Side-chain replacements in an antibody Fv against a ParE-like toxin

The target is a type II bacterial toxin-antitoxin system ParE-like toxin domain-containing protein from Alicyclobacillaceae.

Target sequence: MNTYSVKFTKQAEKDFLRLDNVVKKHAAKAFMKLQADFNAGHTLSGSLGGVRSLEFSAPGGDYRAAYVVDGGDCLIFLVGSHENFYKEAERRYRSSVSLLKKRDRL

Starting Fv, with heavy and light chains each numbered sequentially: VH: QVQLVQSGAEVKKPGASVKVSCKASGYTFTDALINWMRQAPGQGLEWMGWIYPEAGFATYADKFQGRVTFTLDTSISTAYMELSRLRSDDTAVYYCARPNPELGNSFPYWGQGTLVTVSS VL: DVVMTQSPLSLPVTLGQPASISCRSSQSLLSSRGNSKLHWYLQKPGQSPQLLIYLVSNRASGVPDRFSGSGSGTDFTLKISRVEAEDVGVYYCMQSKESPVTFGQGTKLEIK

Modelled complex:
């Protein structure tokens, strides 16, 4: 049985912690799917090749999480609403995520 | 009312492990994070990480990554912190605390603390 | 990591007199919502910390109005208008803006 750890970068931890409690519960249920199947999100292309997006609904609207798969980990590096999501994902991916993929840590 | 009750003091030798419990009551256990802090004798407070009982997601401070594990038993509303390969400088009082996002993620609720002494 | 620096580290006070504790952060604690993520705790002897002030200036439930907080950005102050015997202990500032959560070194308040 394949299982994956869900981990957060420091920036994504901040994103998650600032969600209100109801949204946080919806996010957690969505992220639990990644533990069994990293394909629960969909692949992105272009400058975000290698990145996946997991979409979920919660009170207040639609949300997304950007993540990469590295070894046995799904490393979430962005949680946010749909507005400007891909622009922020590109910024974070280029600035920090490739460095973190070289290290097995969060 | 919200209450966090921790397990009793422990005395350990270097190289051993310790597991501290934190039993929550007065709220729905899966609704809030549990944070862990420690305080060495005569020193300030140090954050160790958190666990989210709804999903079991945990984050550990870099200093403790690889030595600390947070676990849960949701059937008894209890969180656990296990610290392995203990050293004498792990001697501290260990606290669990519940944050409140409405209060800026400050900690209005703390356990009473658990003294862990590591000595040869 | 955000470094939190308190001063003074030791604060002897005469009963009934005011007290003031400073906390400075190594980077701004101002959130996008316009509040600063700075909180104050009191740890009385032999007890766990207790929340006094959250988000700079809001008193936690049950905290007397002789406690007040102020500041923004990187500079913060806790004031006690008239110190009572029950105020003895160590005061900590804490930031919750960045991970990891970090505390000041503590200010030990004593009655002289």
């Amino acid at each position: 049985m394949n299982t994956y750890s869900v981990k957060f970068t420091k920036q994504a931890e901040k994103d998650f912690l600032r969600l209100d409690n109801v949204v946080k519960k919806h996010a957690a249920k969505a992220f639990m799917k990644l533990q069994a199947d990293f394909n629960a999100g969909h692949t992105l292309s272009g400058s975000l090749g290698g990145v996946r997006s997991l979409e979920f609904s919660a009170p207040g609207g639609d949300y997304r999480a950007a993540y990469v798969v590295d070894g046995g980990d799904c490393l979430i590096f962005l949680v946010g609403s749909h507005e400007n999501f891909y622009k922020e994902a590109e910024r974070r991916y280029r600035s920090s995520v490739s460095l973190l993929k070289k290290r097995d840590r969060l | 009312q919200v209450q966090l009750v921790q397990s009793g003091a422990e005395v350990k030798k270097p190289g051993a492990s310790v597991k501290v419990s934190c039993k929550a009551s007065g709220y729905t256990f899966t609704d809030a994070l549990i944070n862990w802090m420690r305080q060495a004798p005569g020193q300030g407070l140090e954050w160790m990480g958190w666990i989210y009982p709804e999903a079991g997601f945990a984050t550990y401070a870099d200093k403790f990554q690889g030595r600390v594990t947070f676990t849960l038993d949701t059937s008894i509303s209890t969180a656990y912190m296990e610290l392995s390969r203990l050293r004498s400088d792990d001697t501290a009082v260990y606290y669990c605390a519940r944050p409140n996002p409405e209060l800026g993620n400050s900690f209005p609720y703390w356990g009473q603390g658990t003294l862990v002494t590591v000595s040869s | 990591d955000v470094v939190m620096t308190q001063s003074p580290l030791s604060l002897p006070v005469t009963l009934g007199q005011p007290a003031s504790i400073s906390c400075r952060s190594s980077q701004s604690l101002l959130s996008s919502r316009g509040n600063s993520k700075l909180h104050w705790y009191l740890q009385k002897p032999g007890q766990s910390p207790q929340l006094l002030i959250y988000l700079v200036s809001n008193r936690a439930s049950g905290v007397p109005d002789r406690f007040s907080g102020s500041g923004s950005g990187t500079d913060f102050t806790l004031k006690i208008s008239r110190v009572e015997a029950e105020d003895v202990g160590v005061y900590y500032c804490m930031q919750s803006k960045e991970s990891p959560v970090t505390f000041g070194q503590g200010t030990k308040l004593e009655i002289k």

All structures and binding outcomes here are computer predictions, not measurements.

The first mutant, heavy Leu33→Tyr/Ala55→Ile, is predicted to bind the target less tightly than the starting design. Originally, heavy Leu33 in CDR-H1 rests on target Leu17, and heavy Ala55 in CDR-H2 on target Met32. The mutant yields no reliable pose. Larger side chains may crowd these hydrophobic contacts, but the effects of the two replacements cannot be separated.

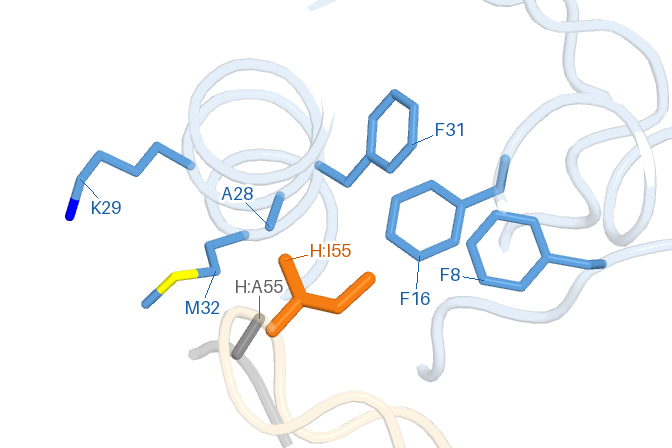
Heavy Ala55→Ile, overlaid on the earlier pose near target Ala28 and Met32, with the old side chain gray, the new one orange and target residues blue. The close-ups each come from a single predicted structure, whose polar contacts are dashed; the discussion ignores those that don't recur across predictions.

For binding to the target, heavy Thr59→Lys is predicted to be detrimental. In the starting design, this CDR-H2 threonine lies against target Glu13. Lysine could in principle pair with that carboxylate, but the mutant cannot be placed with confidence, and the contacts leave the loss unexplained.

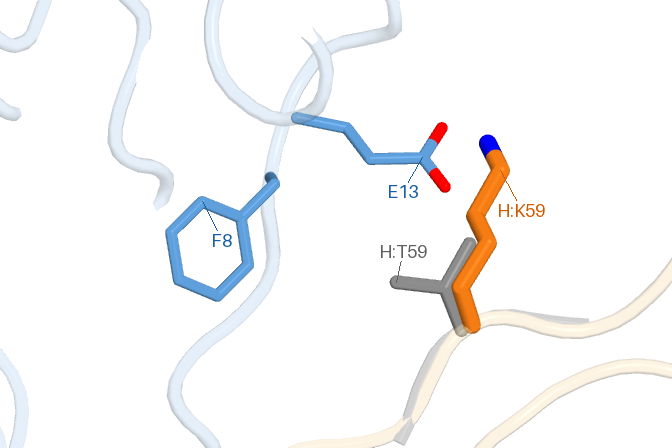
Heavy Thr59→Lys with target Phe8 and Glu13.

Modelled binding after heavy Asp31→His/Phe57→Met is worse than that of the starting design. Heavy Asp31 in CDR-H1 forms a salt bridge with target Lys25, while heavy Phe57 in CDR-H2 covers a hydrophobic patch made of target strand residues Val6 and Phe8 and helix residues Ala28, Phe31 and Met32. The new contacts are uncertain, and losing either the charge or the flat ring could be responsible.

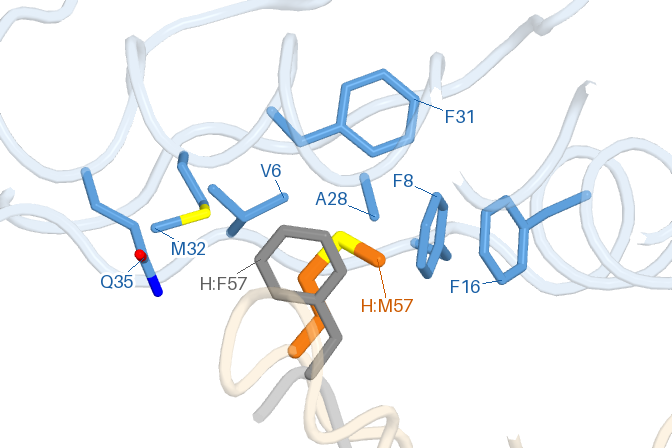
Heavy Phe57→Met among target Val6, Phe8, Ala28, Phe31 and Met32.

It would seem that heavy Tyr52→Val leaves predicted affinity lower than at the start. The CDR-H2 tyrosine sits against target Phe16, Lys24 and Ala28. No dependable structure emerges for the mutant, but the short, branched valine probably cannot span the helical surface that the ring covers.

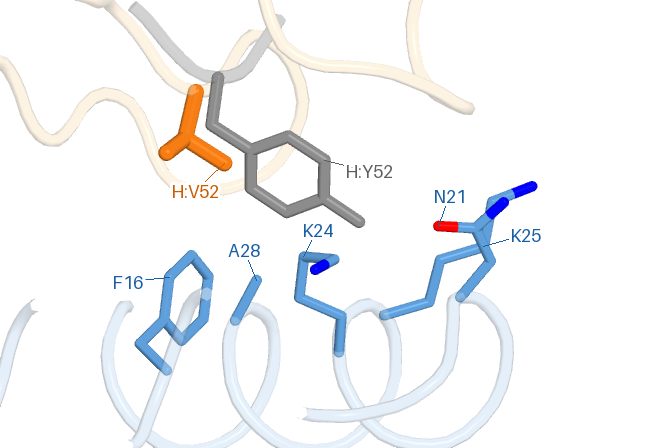
Heavy Tyr52→Val, overlaid on the earlier pose, with target Phe16, Lys24 and Ala28.

A double replacement in CDR-H2, heavy Trp50→Ile/Glu54→Tyr, weakens computed binding relative to the start. Heavy Trp50 contacts target Phe8, Glu13, Phe16 and Leu17 and hydrogen-bonds to that glutamate, whereas heavy Glu54 only grazes the target helix from Lys25 to Met32. The mutant's pose is unresolved. Isoleucine lacks the indole's breadth and hydrogen-bond donor, a plausible cause that this pairing does not isolate.

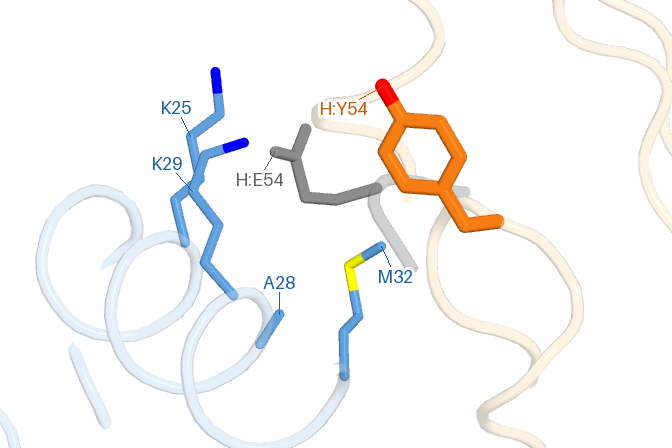
Heavy Glu54→Tyr, overlaid on the earlier pose, with target Lys25, Ala28, Lys29 and Met32.

Following heavy Pro101→Val, the complex shows improved predicted binding, and this mutant becomes the best design so far. The CDR-H3 proline brushes target Asn21 and Lys24; valine extends that light contact across target Leu17, Arg18, Leu19 and Asp20. Elsewhere, heavy Leu33 gains packing against target Lys24, and heavy Asp31 loses its packing against target Lys25. Since valine itself makes no firm contact, the benefit may come from releasing proline's constraint on the backbone.

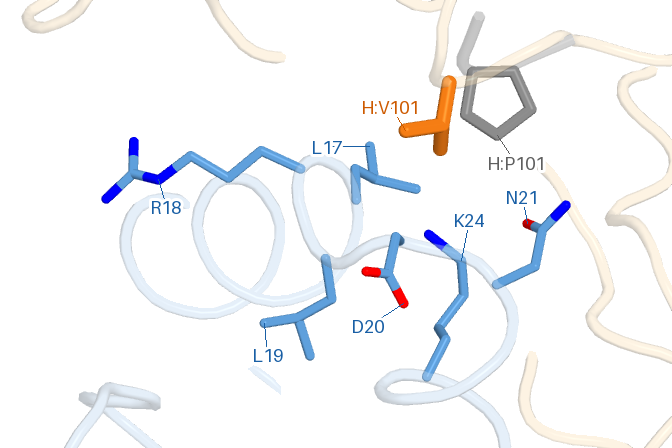
Heavy Pro101→Val beside target Leu17 through Asn21 and Lys24.

The light Arg33→Tyr/Lys97→Ile mutant is expected to bind more tightly than the best design so far, and both replacements are carried forward. In CDR-L1, light Arg33 has no stable partner, whereas tyrosine lies against target Arg18. In CDR-L3, light Lys97 sits near the like charge of target Lys14, whereas isoleucine packs against that side chain. Both changes remove positive charge facing a basic helix, which probably eases repulsion, though their shares are unknown.

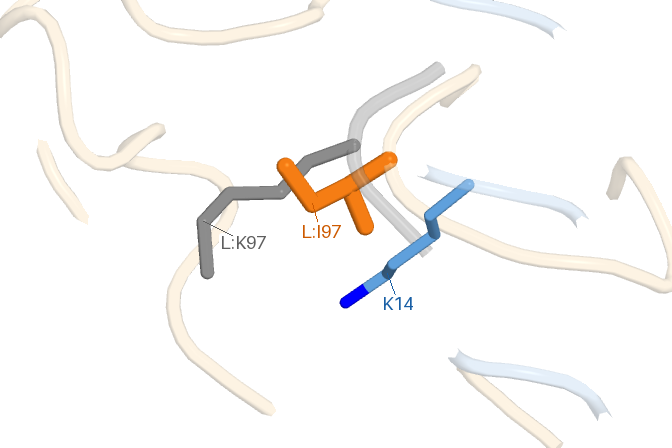
Light Lys97→Ile with target Lys14.

For predicted binding, heavy Thr59→Lys/light Tyr33→Asp is beneficial, and both join the best design so far. Heavy Lys59 keeps threonine's packing against target Glu13 and adds a salt bridge to it. Light Asp33 gives up the tyrosine's contact with target Arg18, although its negative charge may suit the basic surroundings. The same lysine fares worse alone in the starting design, so either its value depends on the intervening replacements or the aspartate supplies or enables the gain.

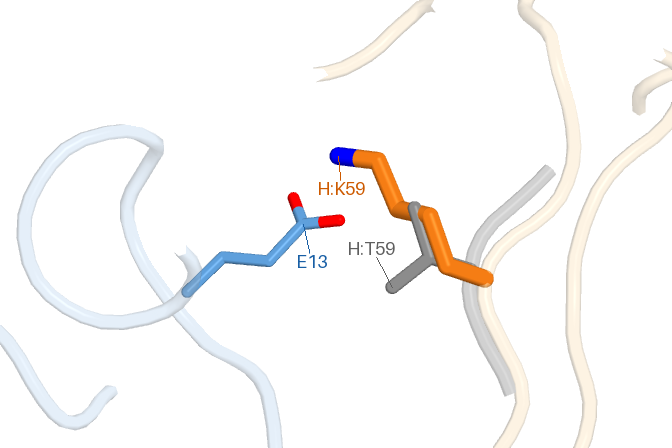
Heavy Thr59→Lys with target Glu13.

Computed binding after heavy Ala55→Pro/Phe57→Ile is far worse than that of the best design so far. Proline retains the contact with target Met32 and adds Ala28, while isoleucine keeps target Phe8, Ala28 and Phe31 but no longer reaches Val6. Packing against target Lys25 shifts from heavy Asp31 and Glu54, which both provide it by this stage, to heavy Tyr52. Poorer filling of the hydrophobic patch, a distorted CDR-H2 or both could account for the drop.

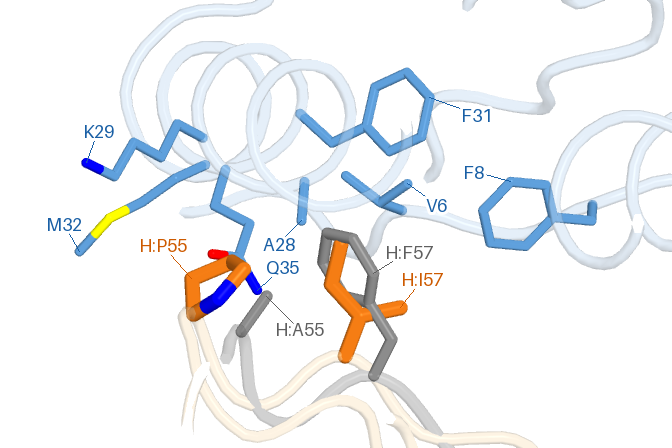
Heavy Ala55→Pro/Phe57→Ile with target Val6, Phe8, Ala28, Phe31 and Met32.

Heavy Thr30→Ser/Asp31→Glu appears to leave predicted affinity about where it was, and is not retained. Serine loses the threonine's marginal contact with target Lys25. Glutamate, despite keeping the charge, loses both the packing and the salt bridge with that lysine and merely skims target Asn21. Meanwhile, light Ser32 gains a hydrogen bond to target Arg18. Either this compensates, or the CDR-H1 salt bridge contributes little.

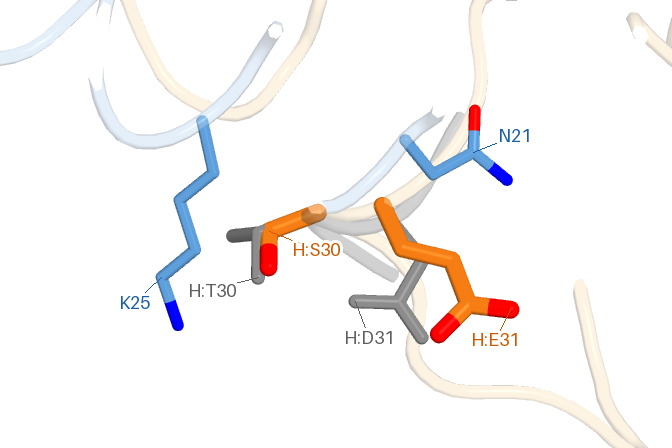
Heavy Thr30→Ser/Asp31→Glu with target Asn21 and Lys25.

A CDR-L1 replacement, light Ser31→Gly, leaves modelled binding essentially as it is, and the best design so far keeps its serine. That side chain hydrogen-bonds to target Arg18, whereas glycine makes no lasting contact. The bond thus seems dispensable, perhaps because water can satisfy the arginine equally well.

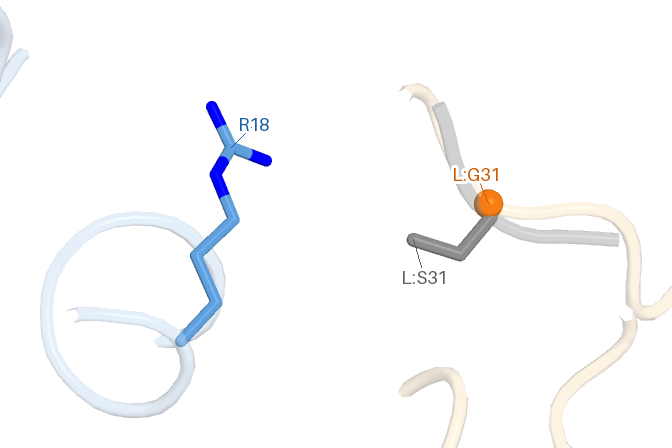
Light Ser31→Gly with target Arg18.

Following heavy Thr30→Trp/Trp50→Ile, the complex shows severely impaired predicted binding against the best design so far. Heavy Thr30 only just reaches target Lys25, but heavy Trp50 lies against target Glu13 and Leu17 and hydrogen-bonds to the former. The mutant has no trustworthy pose. Loss of the indole is again a likely cause, although the added bulk in CDR-H1 may also matter.

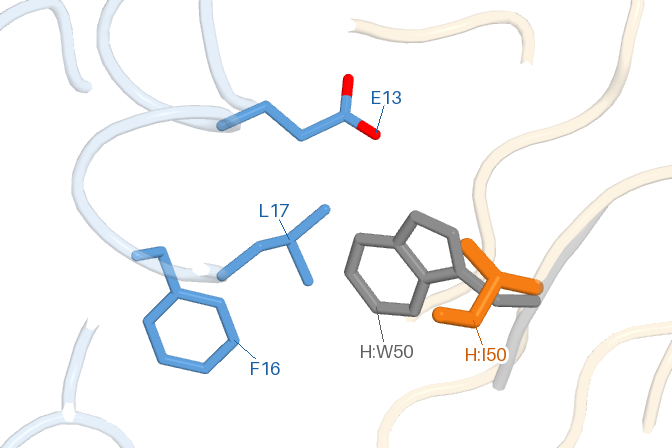
Heavy Trp50→Ile, overlaid on the earlier pose, with target Glu13, Phe16 and Leu17.

The heavy Leu33→Trp/Trp50→Asn mutant is predicted to bind far less tightly than the best design so far. Both original residues meet target Leu17, with the leucine also reaching target Lys24 and the tryptophan target Glu13. The new arrangement is uncertain. Tryptophan may be too large for the leucine's place, and the small, polar asparagine may leave hydrophobic surface uncovered.

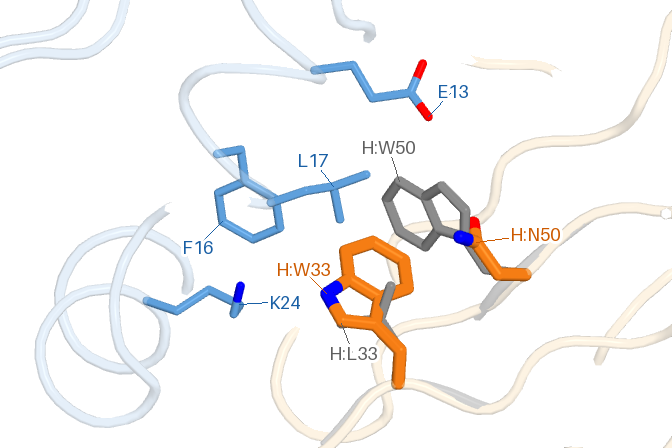
Heavy Leu33→Trp/Trp50→Asn, overlaid on the earlier pose, with target Glu13, Phe16, Leu17 and Lys24.

For computed binding, heavy Asp31→Ile/Asn105→Phe is strongly detrimental relative to the best design so far. Heavy Asp31 pairs with target Lys25, and heavy Asn105 in CDR-H3 hydrogen-bonds to the backbone of target Leu17. Neither nonpolar side chain can reproduce these bonds, and the mutant finds no convincing placement. Because the Glu31 mutant tolerates losing the salt bridge, suspicion falls on the asparagine's replacement, though removing the negative charge could also hurt.

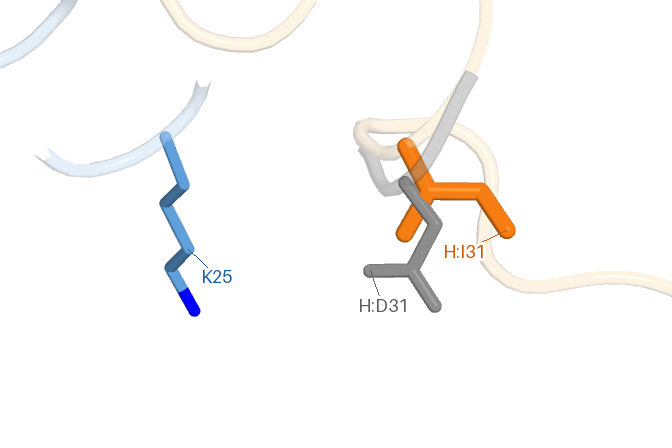
Heavy Asp31→Ile with target Lys25.

Predicted binding after heavy Thr28→Glu/Thr30→Tyr is worse than that of the best design so far. Both CDR-H1 threonines lie at the fringe of target Lys25. Glutamate finds no steady partner, tyrosine makes a backbone hydrogen bond with target Asn21, and heavy Asp31 loses its packing against target Lys25. The loop may sit less favorably, but these contacts do not clearly explain the decline.

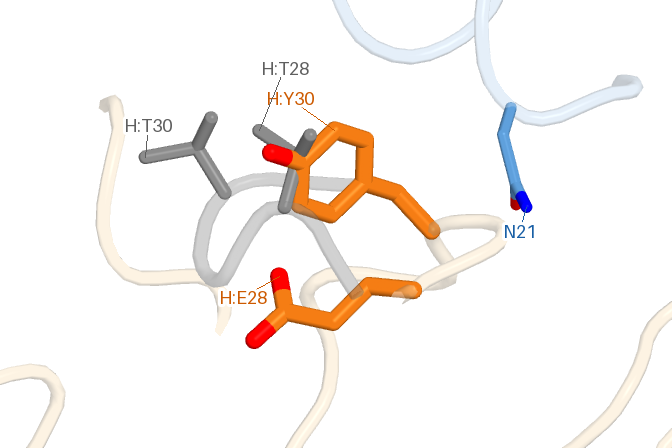
Heavy Thr28→Glu/Thr30→Tyr near target Asn21, with the earlier binder overlaid on the new pose.

It would seem that heavy Asp31→Trp/Phe57→Asp leaves expected affinity far below that of the best design so far. The replacements remove the acidic partner of target Lys25 and the ring covering target Val6, Phe8, Ala28 and Phe31. The new contacts cannot be assigned. Burying a carboxylate in that hydrophobic patch would probably be costly, whatever the tryptophan contributes.

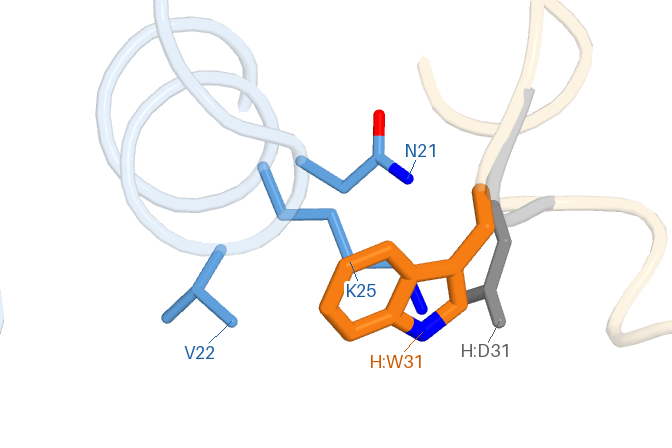
Heavy Asp31→Trp, overlaid on the earlier pose, with target Asn21, Val22 and Lys25.

An aromatic exchange, heavy Phe57→Trp, greatly weakens predicted binding compared with the best design so far. Phenylalanine fits against target Val6, Phe8, Ala28 and Phe31, while the tryptophan mutant gives no reliable pose. As the only change, it suggests that aromatic character is not enough and that the patch selects for ring size and shape.

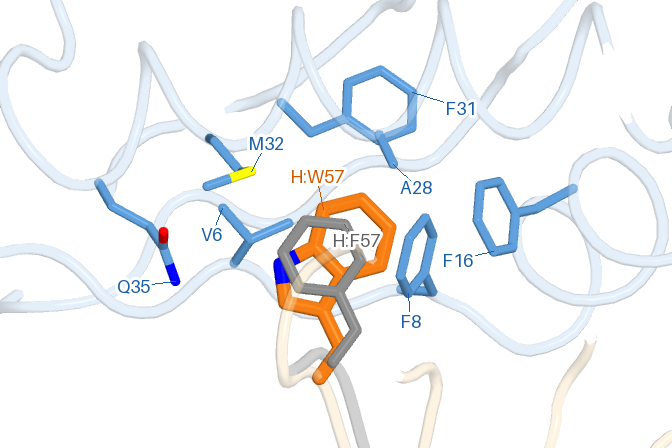
Heavy Phe57→Trp, overlaid on the earlier pose, with target Val6, Phe8, Ala28 and Phe31.

The best design overall carries heavy Thr59→Lys/Pro101→Val and light Arg33→Asp/Lys97→Ile. It is predicted to bind far better than the starting design, and its interface is modelled with moderate confidence.

Final sequence: VH: QVQLVQSGAEVKKPGASVKVSCKASGYTFTDALINWMRQAPGQGLEWMGWIYPEAGFAKYADKFQGRVTFTLDTSISTAYMELSRLRSDDTAVYYCARPNVELGNSFPYWGQGTLVTVSS VL: DVVMTQSPLSLPVTLGQPASISCRSSQSLLSSDGNSKLHWYLQKPGQSPQLLIYLVSNRASGVPDRFSGSGSGTDFTLKISRVEAEDVGVYYCMQSIESPVTFGQGTKLEIK

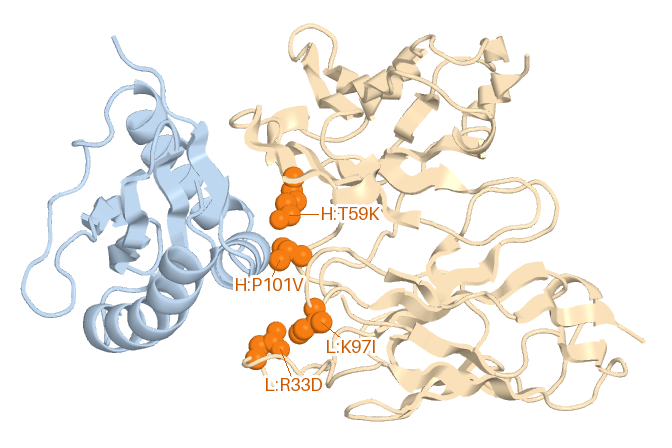
The whole final complex, with the target pale blue, the binder pale orange and side chains that differ from the start as orange spheres.

Against this target, the predictions favor an aromatic core in CDR-H2: heavy Phe57 on the patch around target Phe8 and Phe31, heavy Tyr52 against target Phe16, Lys24 and Ala28, and heavy Trp50 on target Glu13 and Leu17. Single replacements support the first two, while the case for Trp50 rests on double mutants. Similarly paired evidence favors keeping heavy Leu33, a small heavy Ala55 and the hydrogen-bonding heavy Asn105. Valine is preferred to proline at heavy position 101.

Around that core, the predictions favor complementary charge. Light Glu98 pairs with target Lys10 and Lys14, and the design fares better with positive charge removed from light positions 33 and 97 together. Target Glu13 accepts a hydrogen bond from light Ser99 and a salt bridge from heavy Lys59, although that lysine is favored only alongside the other retained replacements. Heavy positions 30 and 31 tolerate conservative changes, and light position 31 tolerates glycine. The predictions argue against shrinking the core aromatics, enlarging or charging heavy position 57, and combinations that add bulky side chains in CDR-H1 or at heavy position 105.